Engineer: The target is a DUF1883 domain-containing protein, and the starting binder is an antibody Fv with a heavy chain (HC) and a light chain (LC).
Target sequence: MSNFIHSREFLSAGDIVIVECDHQCNVRVMDDANFQDYRRGGQHRYYGGFYQRLPARIAIPHDGYWNTTIDLGGGRANIRYNIGYLKNRAA
Starting Fv, HC and LC: VH: QVQLVESGGGLIQPGGSLRLSCAVSGFTFSNYGMTWVRQAPGKGLEWVSVITPQDIIRYADSVVGRFTISRDNSKNTLYLQMNSLRAEDTAVYYCASLSDGNDGGDSIKYWGQGTLVTVSS VL: DIQMTQSPSTLSASVGDRVTITCRASQSILNALAWYQQKPGKAPKLLIYDASNLQSGVPSRFSGSGSGTEFTLTISSLQPDDFATYYCQQYLNPLVHTFGQGTKVDIK

Predicted complex (target, then binder):
């Protein structure tokens, strides 16, 4: 699917993905393998889901590269968004 | 219809241990984050610990290393193991559930009645 | 660490008064703020979530406003049932929660 916004980031367990968006949307956080399945329209596992209210705040369960996507369920619209991260570290 | 019922509080000497339990009903326990919040007599609310549906756990600095949060989804029960208790741990301990992150923004929606822990010589 | 500062610490008011309580965060928490009411010997009760959304079953005289670092709880016309202690709480990071020190609303 080409109608999605994507960011890939190395994150640690307990880090938080924060997604802001001016439209209700699907927000999914996936490892690399599940992201490849998502891109190809296959079954995939993810954290998050459909958000009527933003921001979304999604906790990371373990260390690794994580893929955050925003999509409108196949719909198209110009949206304003931000994908940010709260890193879990001392000080 | 939602119920959170704490038990296991009591009087204990400094250095002792207690285990608090919280029996939960009225919602699908495994789908929601759970938290412990305490309140010393005459004082404000203090967050203690949280556990997510994915078993991601965090503690307040005041209890890290001494307290352990856990949950048993088969029994719909949240636990707080409190070791090396100090006088300043004296408080009412509330079991509470977080809102669904997709609705209500991870605020604390349902609260138990609290159980009193007194740490005194 | 995010610090939450409530003001005032106590206030005295009469039935029918408009009451305003302020909560300030040490850094932006977006809209990740809740307000709770607590009466003596009772558990806290959620009033407002995400800064301005009224929890189901809470009377419409309660309202919340603000974003970023400055937040306000307003009671438009104080009722006898509203004499209590009020707490704000931030949850920008849903794994770390911080409460304000509380505001006690006493009868005048």
């Amino acid at each position: 699917m080409s109608n999605f916004i994507h960011s890939r980031e190395f994150l640690s367990a307990g880090d938080i993905v924060i997604v802001e968006c001016d439209h209700q949307c699907n927000v999914r956080v996936m490892d690399d393998a599940n992201f490849q399945d998502y891109r190809r329209g296959g079954q995939h596992r993810y954290y998050g889901g459909f958000y009527q209210r933003l921001p979304a705040r999604i906790a990371i369960p373990h260390d690794g590269y994580w893929n955050t996507t925003i999509d409108l369920g196949g719909g198209r619209a110009n949206i304003r968004y931000n994908i940010g991260y709260l890193k879990n570290r001392a000080a | 219809q939602v119920q959170l019922v704490e038990s296991g509080g009591g009087l204990i000497q400094p250095g002792g241990s207690l285990r608090l339990s919280c029996a939960v009903s009225g919602f699908t326990f495994s789908n929601y984050g759970m938290t412990w919040v305490r309140q010393a007599p005459g004082k404000g609310l203090e967050w203690v610990s949280v556990i997510t549906p994915q078993d991601i756990i965090r503690y307040a600095d005041s209890v890290v290393g001494r307290f352990t949060i856990s949950r048993d989804n088969s029994k719909n029960t949240l636990y707080l193991q409190m070791n090396s208790l100090r006088a300043e741990d004296t408080a009412v301990y509330y079991c509470a559930s977080l809102s669904d992150g997709n609705d209500g923004g991870d605020s604390i929606k349902y609260w138990g009645q609290g159980t009193l822990v007194t740490v005194s010589s | 660490d995010i610090q939450m500062t409530q003001s005032p610490s106590t206030l005295s008011a009469s039935v029918g008064d408009r009451v305003t309580i302020t909560c300030r965060a040490s850094q932006s928490i977006l809209n990740a703020l809740a307000w709770y009411q607590q009466k003596p010997g009772k558990a806290p009760k959620l009033l407002i979530y995400d800064a301005s959304n009224l929890q189901s079953g809470v009377p419409s005289r309660f309202s919340g406003s603000g974003s970023g670092t400055e937040f306000t709880l307003t009671i438009s016309s104080l009722q006898p049932d509203d004499f209590a202690t009020y707490y704000c709480q931030q949850y920008l990071n849903p794994l770390v929660h911080t409460f304000g020190q509380g505001t006690k609303v006493d009868i005048k």
What does the site look like?

Analyst: It mixes greasy and charged surface. Strands supply Gly14, Ile16, Ile18, Glu20, Arg57, Ile58, Ala59, Ile60 and Leu86, and nearby loops add Tyr47, Arg53, Leu54, Pro55, Pro61, Asn88, Arg89 and Ala91. In the starting model, LC CDR3 covers the greasy strands while the HC reaches the rim. Every structure and every verdict on binding here is computed; no experiment stands behind any of them. Numbering runs sequentially along each chain, not by an antibody scheme.

Engineer: The first design is HC D103T + LC Y91W. What do the old residues do?

Analyst: Both sit in CDR3 loops and make only glancing contact, HC Asp103 with target Arg53 and LC Tyr91 with Arg57. The pair is expected to hurt, so the start remains the incumbent. The model places neither new side chain reliably. Threonine does lack aspartate's negative charge, which may matter beside an arginine.

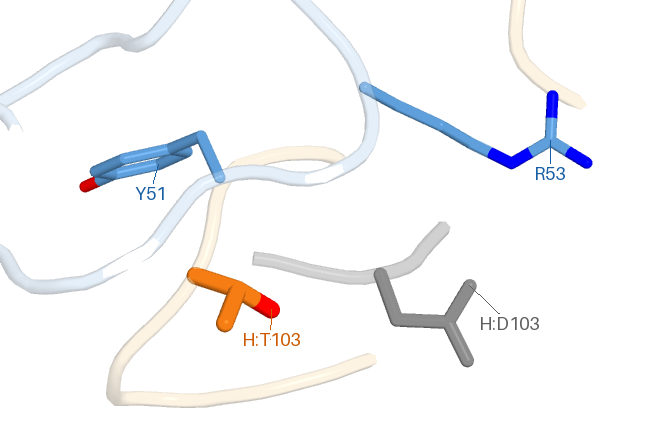
HC D103T near target Tyr51 and Arg53, with the old side chain gray, the new one orange and the target's residues blue. Only one of the repeated predictions is pictured each time, with dashes for its possible hydrogen bonds; the text counts only contacts that most of the models share.

Engineer: Next is LC N53T + LC L92F. Asn53, in CDR2, grazes Arg53, and Leu92, in CDR3, lies against Leu86.

Analyst: This design is inferior by the score, and the incumbent stands. Neither new residue has a dependable position. Phenylalanine is greasy like leucine but bulkier, so a poorer fit at 92 is possible, though the threonine could equally be at fault.

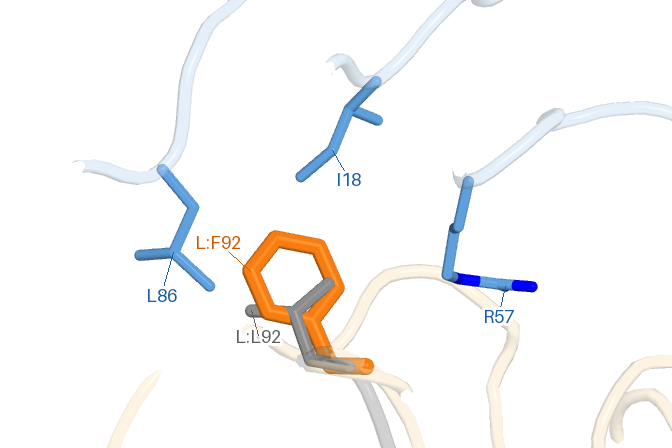
LC L92F beside target Ile18, Arg57 and Leu86.

Engineer: What about LC A32P + LC P94F?

Analyst: Ala32, in CDR1, just reaches Arg57, while Pro94, in CDR3, covers Ile16 and Arg57. The prediction puts this design far behind the incumbent, which is kept. With neither replacement placed confidently, the contacts don't say why. Proline's rigidity in CDR1 is one possible cause.

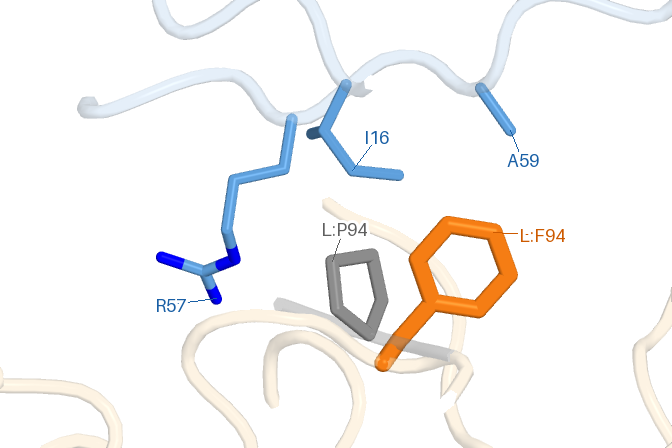
LC P94F beside target Ile16, Arg57 and Ala59.

Engineer: Now HC D106Y + LC A32F. Asp106, in HC CDR3, and LC Ala32 both merely skim Arg57.

Analyst: The calculation favors this one, and it becomes the incumbent. HC Tyr106 lies along Arg57 and its side chain hydrogen-bonds to that residue's backbone. LC Phe32 covers Pro55 and Arg57. The backbones of LC Tyr91 and Leu92 also gain hydrogen bonds to Arg57, while LC Asn31 loses its own and Leu92 leaves Leu86. Larger aromatic surface around Arg57 probably helps, but the two replacements aren't separated.

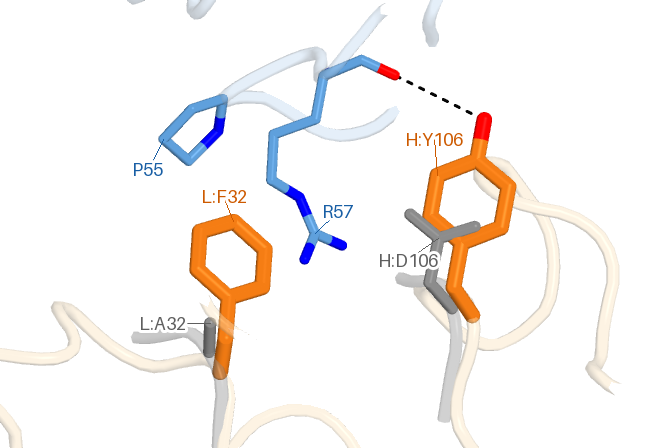
LC A32F and HC D106Y around target Pro55 and Arg57.

Engineer: The next design is HC R58K + LC Y49W + LC P94G. What is at stake?

Analyst: HC Arg58, in CDR2, hydrogen-bonds to the backbone of Ala13 and to Asn88. LC Tyr49, in the framework, brushes Arg53, and LC Pro94 still covers Ile16 and Arg57. The trio is predicted to bind much worse, so the incumbent holds. None of the new residues has a trustworthy pose. Glycine has no side chain with which to cover Ile16, a likely part of the loss.

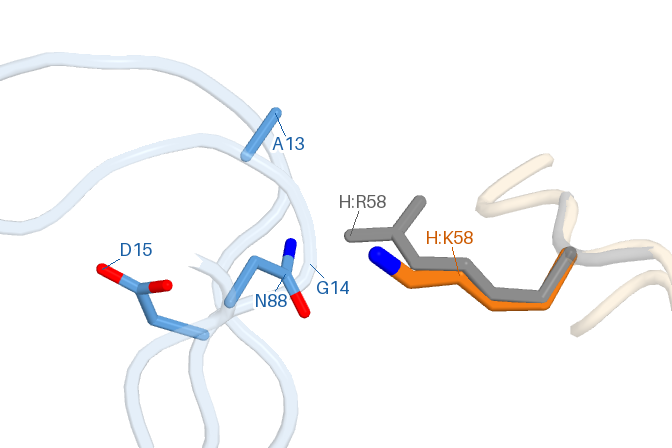
HC R58K near target Ala13, Gly14, Asp15 and Asn88.

Engineer: Try HC Q54E + HC R58G + HC Y106K. Gln54 lies against Tyr47, and Arg58 and Tyr106 hold the contacts already described.

Analyst: The score barely separates this design from the incumbent, which stays. Glu54 keeps Tyr47, Gly58 has no lasting contact, and Lys106 only skims Arg57, where two positive charges should repel. HC Asn102 also leaves Tyr51. Against those losses, LC Leu92 regains Leu86 and LC Leu95 gains Ala59, which may balance the account.

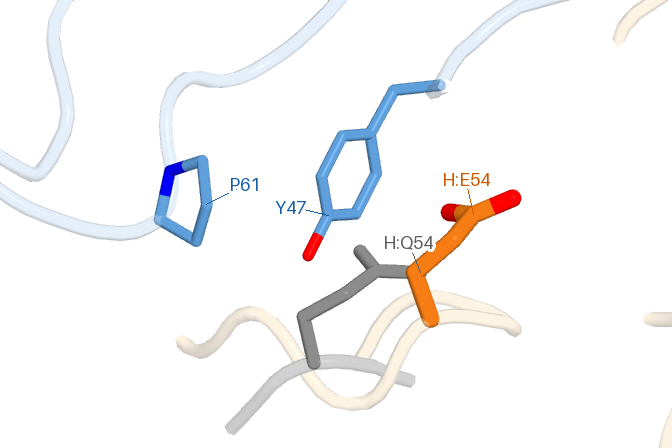
HC Q54E near target Tyr47 and Pro61.

Engineer: And HC Y106F + LC Y91V? Here Tyr106 bonds to the Arg57 backbone, and so does the backbone of Tyr91.

Analyst: This pair comes out behind in the prediction and isn't carried forward. Phe106 still covers Arg57 but, lacking a hydroxyl, cannot make the hydrogen bond. Val91 keeps its backbone bond. LC Asn93 gains a bond to Asn88, while HC Gln54 leaves Tyr47 and HC Ile56 leaves Ala59 and Pro61. The missing hydroxyl isn't a full explanation, since Lys106 also gave up that bond in a design that scored level.

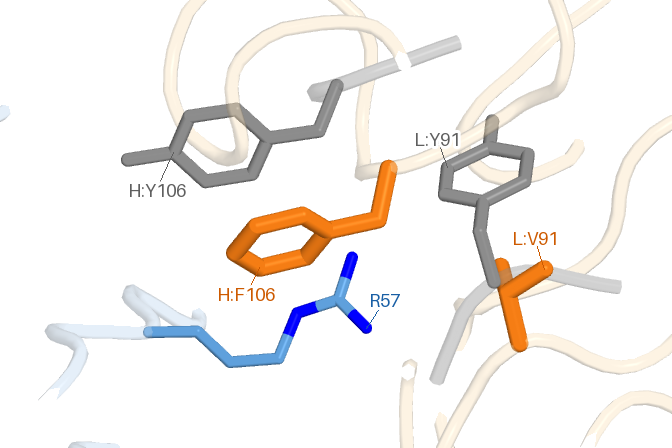
HC Y106F and LC Y91V at target Arg57.

Engineer: Next, HC G105W + LC F32W.

Analyst: The backbone of HC Gly105 bonds to Arg57, and LC Phe32 covers Pro55 and Arg57. The calculation strongly disfavors the change, leaving the incumbent in place. Neither tryptophan settles into a reliable pose. Both are larger than what they replace, so crowding is a reasonable suspicion.

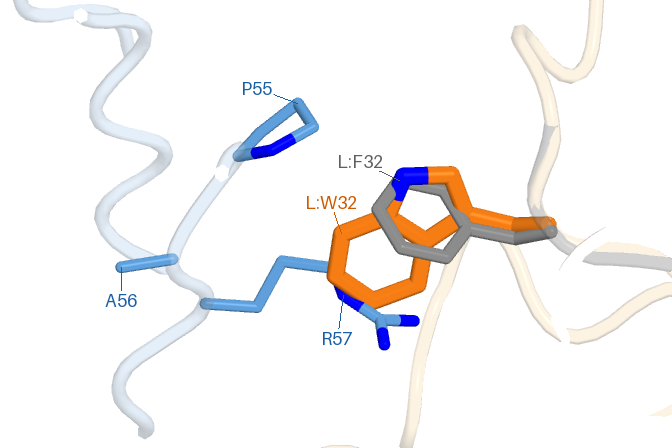
LC F32W near target Pro55, Ala56 and Arg57.

Engineer: Then LC L30F + LC N31Y, two CDR1 neighbors that each just reach Pro55.

Analyst: Together they are superior by the score and form the new incumbent. Phe30 covers Glu20 and Pro55, and Tyr31 lies against Arg53. The HC gives something up: Gln54 leaves Tyr47, Ile56 leaves Ala59, and Asn102 loses its bond to the Phe50 backbone. The broader aromatic surface in CDR1 plausibly outweighs that.

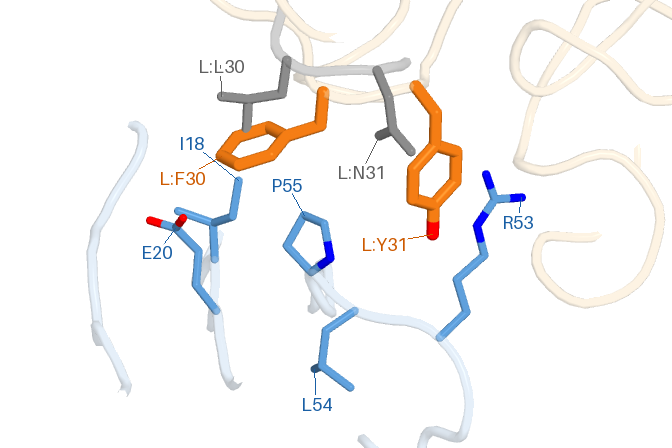
LC L30F and N31Y near target Ile18, Glu20, Arg53, Leu54 and Pro55.

Engineer: The next design is HC L98P + HC Y106D + LC P94L. Where do the old residues stand now?

Analyst: HC Leu98 has no lasting target contact, and HC Tyr106 merely grazes Arg57 in this incumbent. LC Pro94 covers Ile16 and Arg57. The trio is predicted to bind better and is carried forward. Asp106 forms a salt bridge with Arg57, as opposite charges allow, and Leu94 keeps both old contacts while adding Ile58. HC Arg58 reaches Ala90 and LC Leu92 covers Arg57, though the backbone bonds from HC Gly105 and LC Leu92 disappear. The share owed to each replacement is unknown.

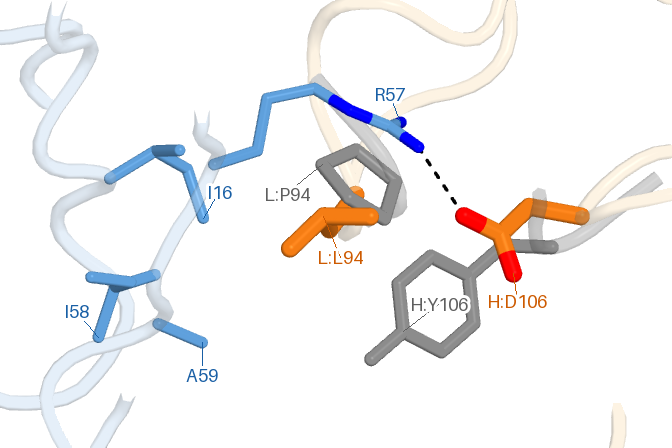
LC P94L and HC Y106D near target Ile16, Arg57, Ile58 and Ala59.

Engineer: Consider LC F30V + LC L95N. Phe30 now covers Ile18, Glu20 and Pro55, and Leu95 covers Gly14 and Ile16.

Analyst: A large loss is expected, and the incumbent remains. Neither new side chain is placed with confidence. Valine offers less surface than phenylalanine, and asparagine puts a polar group against greasy Ile16; either could hurt.

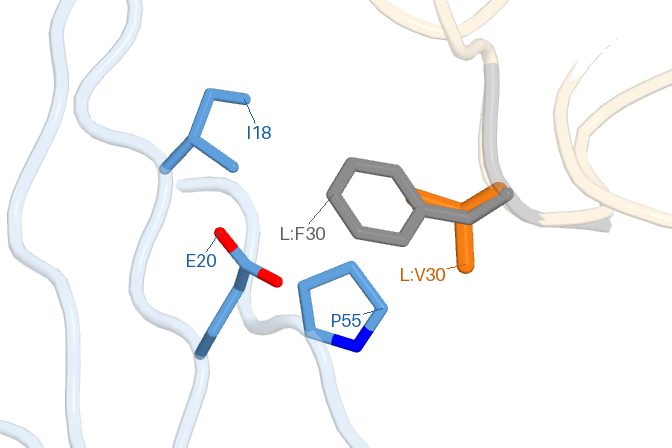
LC F30V near target Ile18, Glu20 and Pro55.

Engineer: How about HC R58F + LC L92R?

Analyst: Arg58 hydrogen-bonds to the backbones of Ala13 and Arg89 and touches Ala90. LC Leu92 covers Ile18, Arg57 and Leu86. By the score this design is far inferior, so nothing changes. Phe58 actually finds plenty to touch: Gly14, Asn88, Arg89 and Ala90. Arg92 keeps Ile18 and Leu86 but loses Arg57, and LC Phe30 leaves Ile18. A positive charge brought close to Arg57 is the likelier problem.

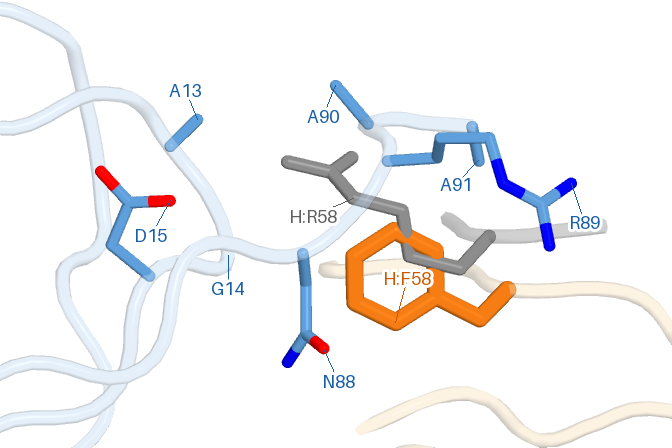
HC R58F near target Ala13, Gly14, Asp15, Asn88, Arg89, Ala90 and Ala91.

Engineer: Next is HC R58G + LC Y31N, with Arg58 bonded as before and Tyr31 against Arg53.

Analyst: The prediction counts against it, and the incumbent is retained. Gly58 makes no lasting contact and Asn31 only brushes Arg53. LC Phe32 picks up Arg53, but HC Asp106 loses its salt bridge with Arg57. Asparagine's smaller, non-aromatic side chain may account for some of the drop.

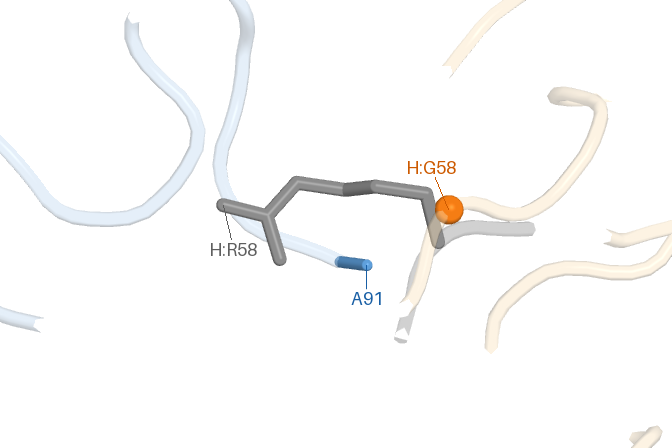
HC R58G near target Ala91.

Engineer: And HC R58M + HC D106Q? That touches Arg58 again, plus the Asp106 salt bridge.

Analyst: The two designs are nearly level by the score, so the incumbent stays. Met58 covers Asn88, Arg89 and Ala90, while Gln106, uncharged, cannot form the salt bridge and only skims Arg57. Methionine's contacts may offset that loss.

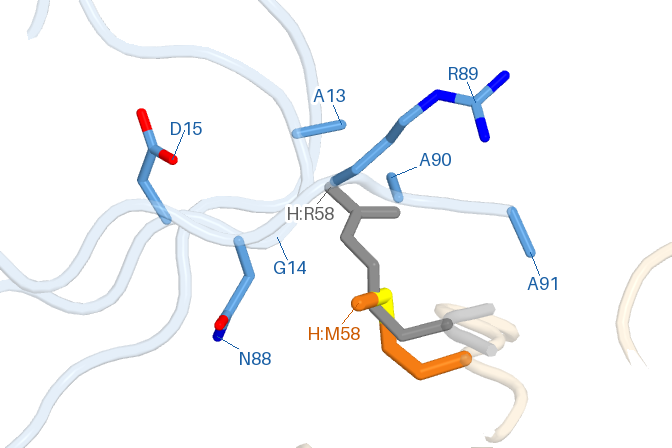
HC R58M near target Ala13, Gly14, Asp15, Asn88, Arg89, Ala90 and Ala91.

Engineer: Now HC R58G + LC V96Q. Val96, in CDR3, grazes Asn88.

Analyst: This pair is expected to help and takes over as the incumbent. Yet Gly58 has no steady partner and Gln96 merely brushes Arg89. The one clear gain is LC Leu94 reaching Ala59. The contacts don't really explain the improvement.

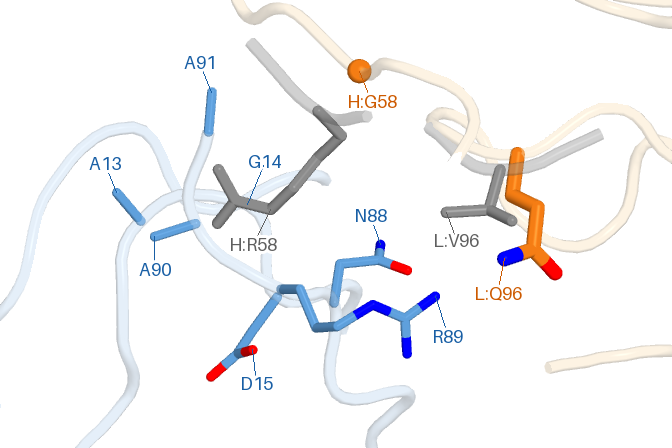
HC R58G and LC V96Q near target Ala13, Gly14, Asp15, Asn88, Arg89, Ala90 and Ala91.

Engineer: So which design finishes on top?

Analyst: That last one, predicted to bind far better than the start.
Best design, HC and LC: VH: QVQLVESGGGLIQPGGSLRLSCAVSGFTFSNYGMTWVRQAPGKGLEWVSVITPQDIIGYADSVVGRFTISRDNSKNTLYLQMNSLRAEDTAVYYCASPSDGNDGGDSIKYWGQGTLVTVSS VL: DIQMTQSPSTLSASVGDRVTITCRASQSIFYFLAWYQQKPGKAPKLLIYDASNLQSGVPSRFSGSGSGTEFTLTISSLQPDDFATYYCQQYLNLLQHTFGQGTKVDIK

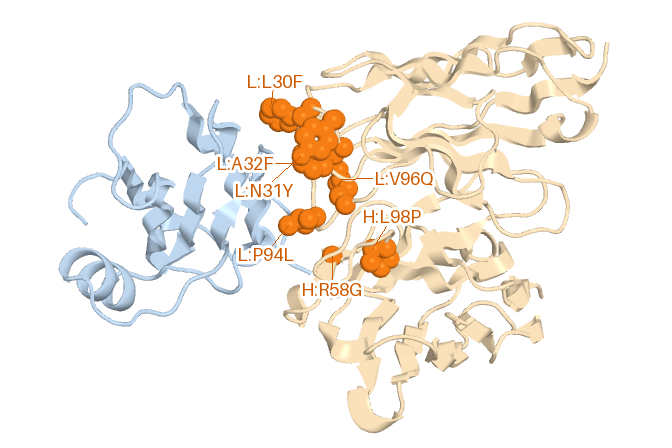
The whole complex, target pale blue and binder pale orange, with the side chains that differ from the start as orange spheres.

Engineer: What does this target want from a binder?

Analyst: The predictions favor an LC-led interface. CDR1 wants aromatics at 30, 31 and 32 over Ile18, Glu20, Arg53, Leu54, Pro55 and Arg57; designs with valine at 30, asparagine restored at 31, or proline or tryptophan at 32 all fall behind. In LC CDR3, leucines at 92, 94 and 95 suit the greasy strands. Designs with phenylalanine or arginine at 92, phenylalanine or glycine at 94, or asparagine at 95 score worse.

The arginines invite negative charge. In the best model, HC Asp106 pairs with Arg57, LC Asp50 with Arg53, and HC Asp61 and LC Asp1 with Arg89. Still, 106 depends on context: tyrosine arrives in one improved design, and lysine and glutamine appear in designs that score level. HC 58 is also unsettled, since glycine there appears in better, level and worse designs. Avoid added positive charge near Arg57 and oversized side chains in tight spots. Nearly all of this comes from replacements made together, so each position's share remains an inference.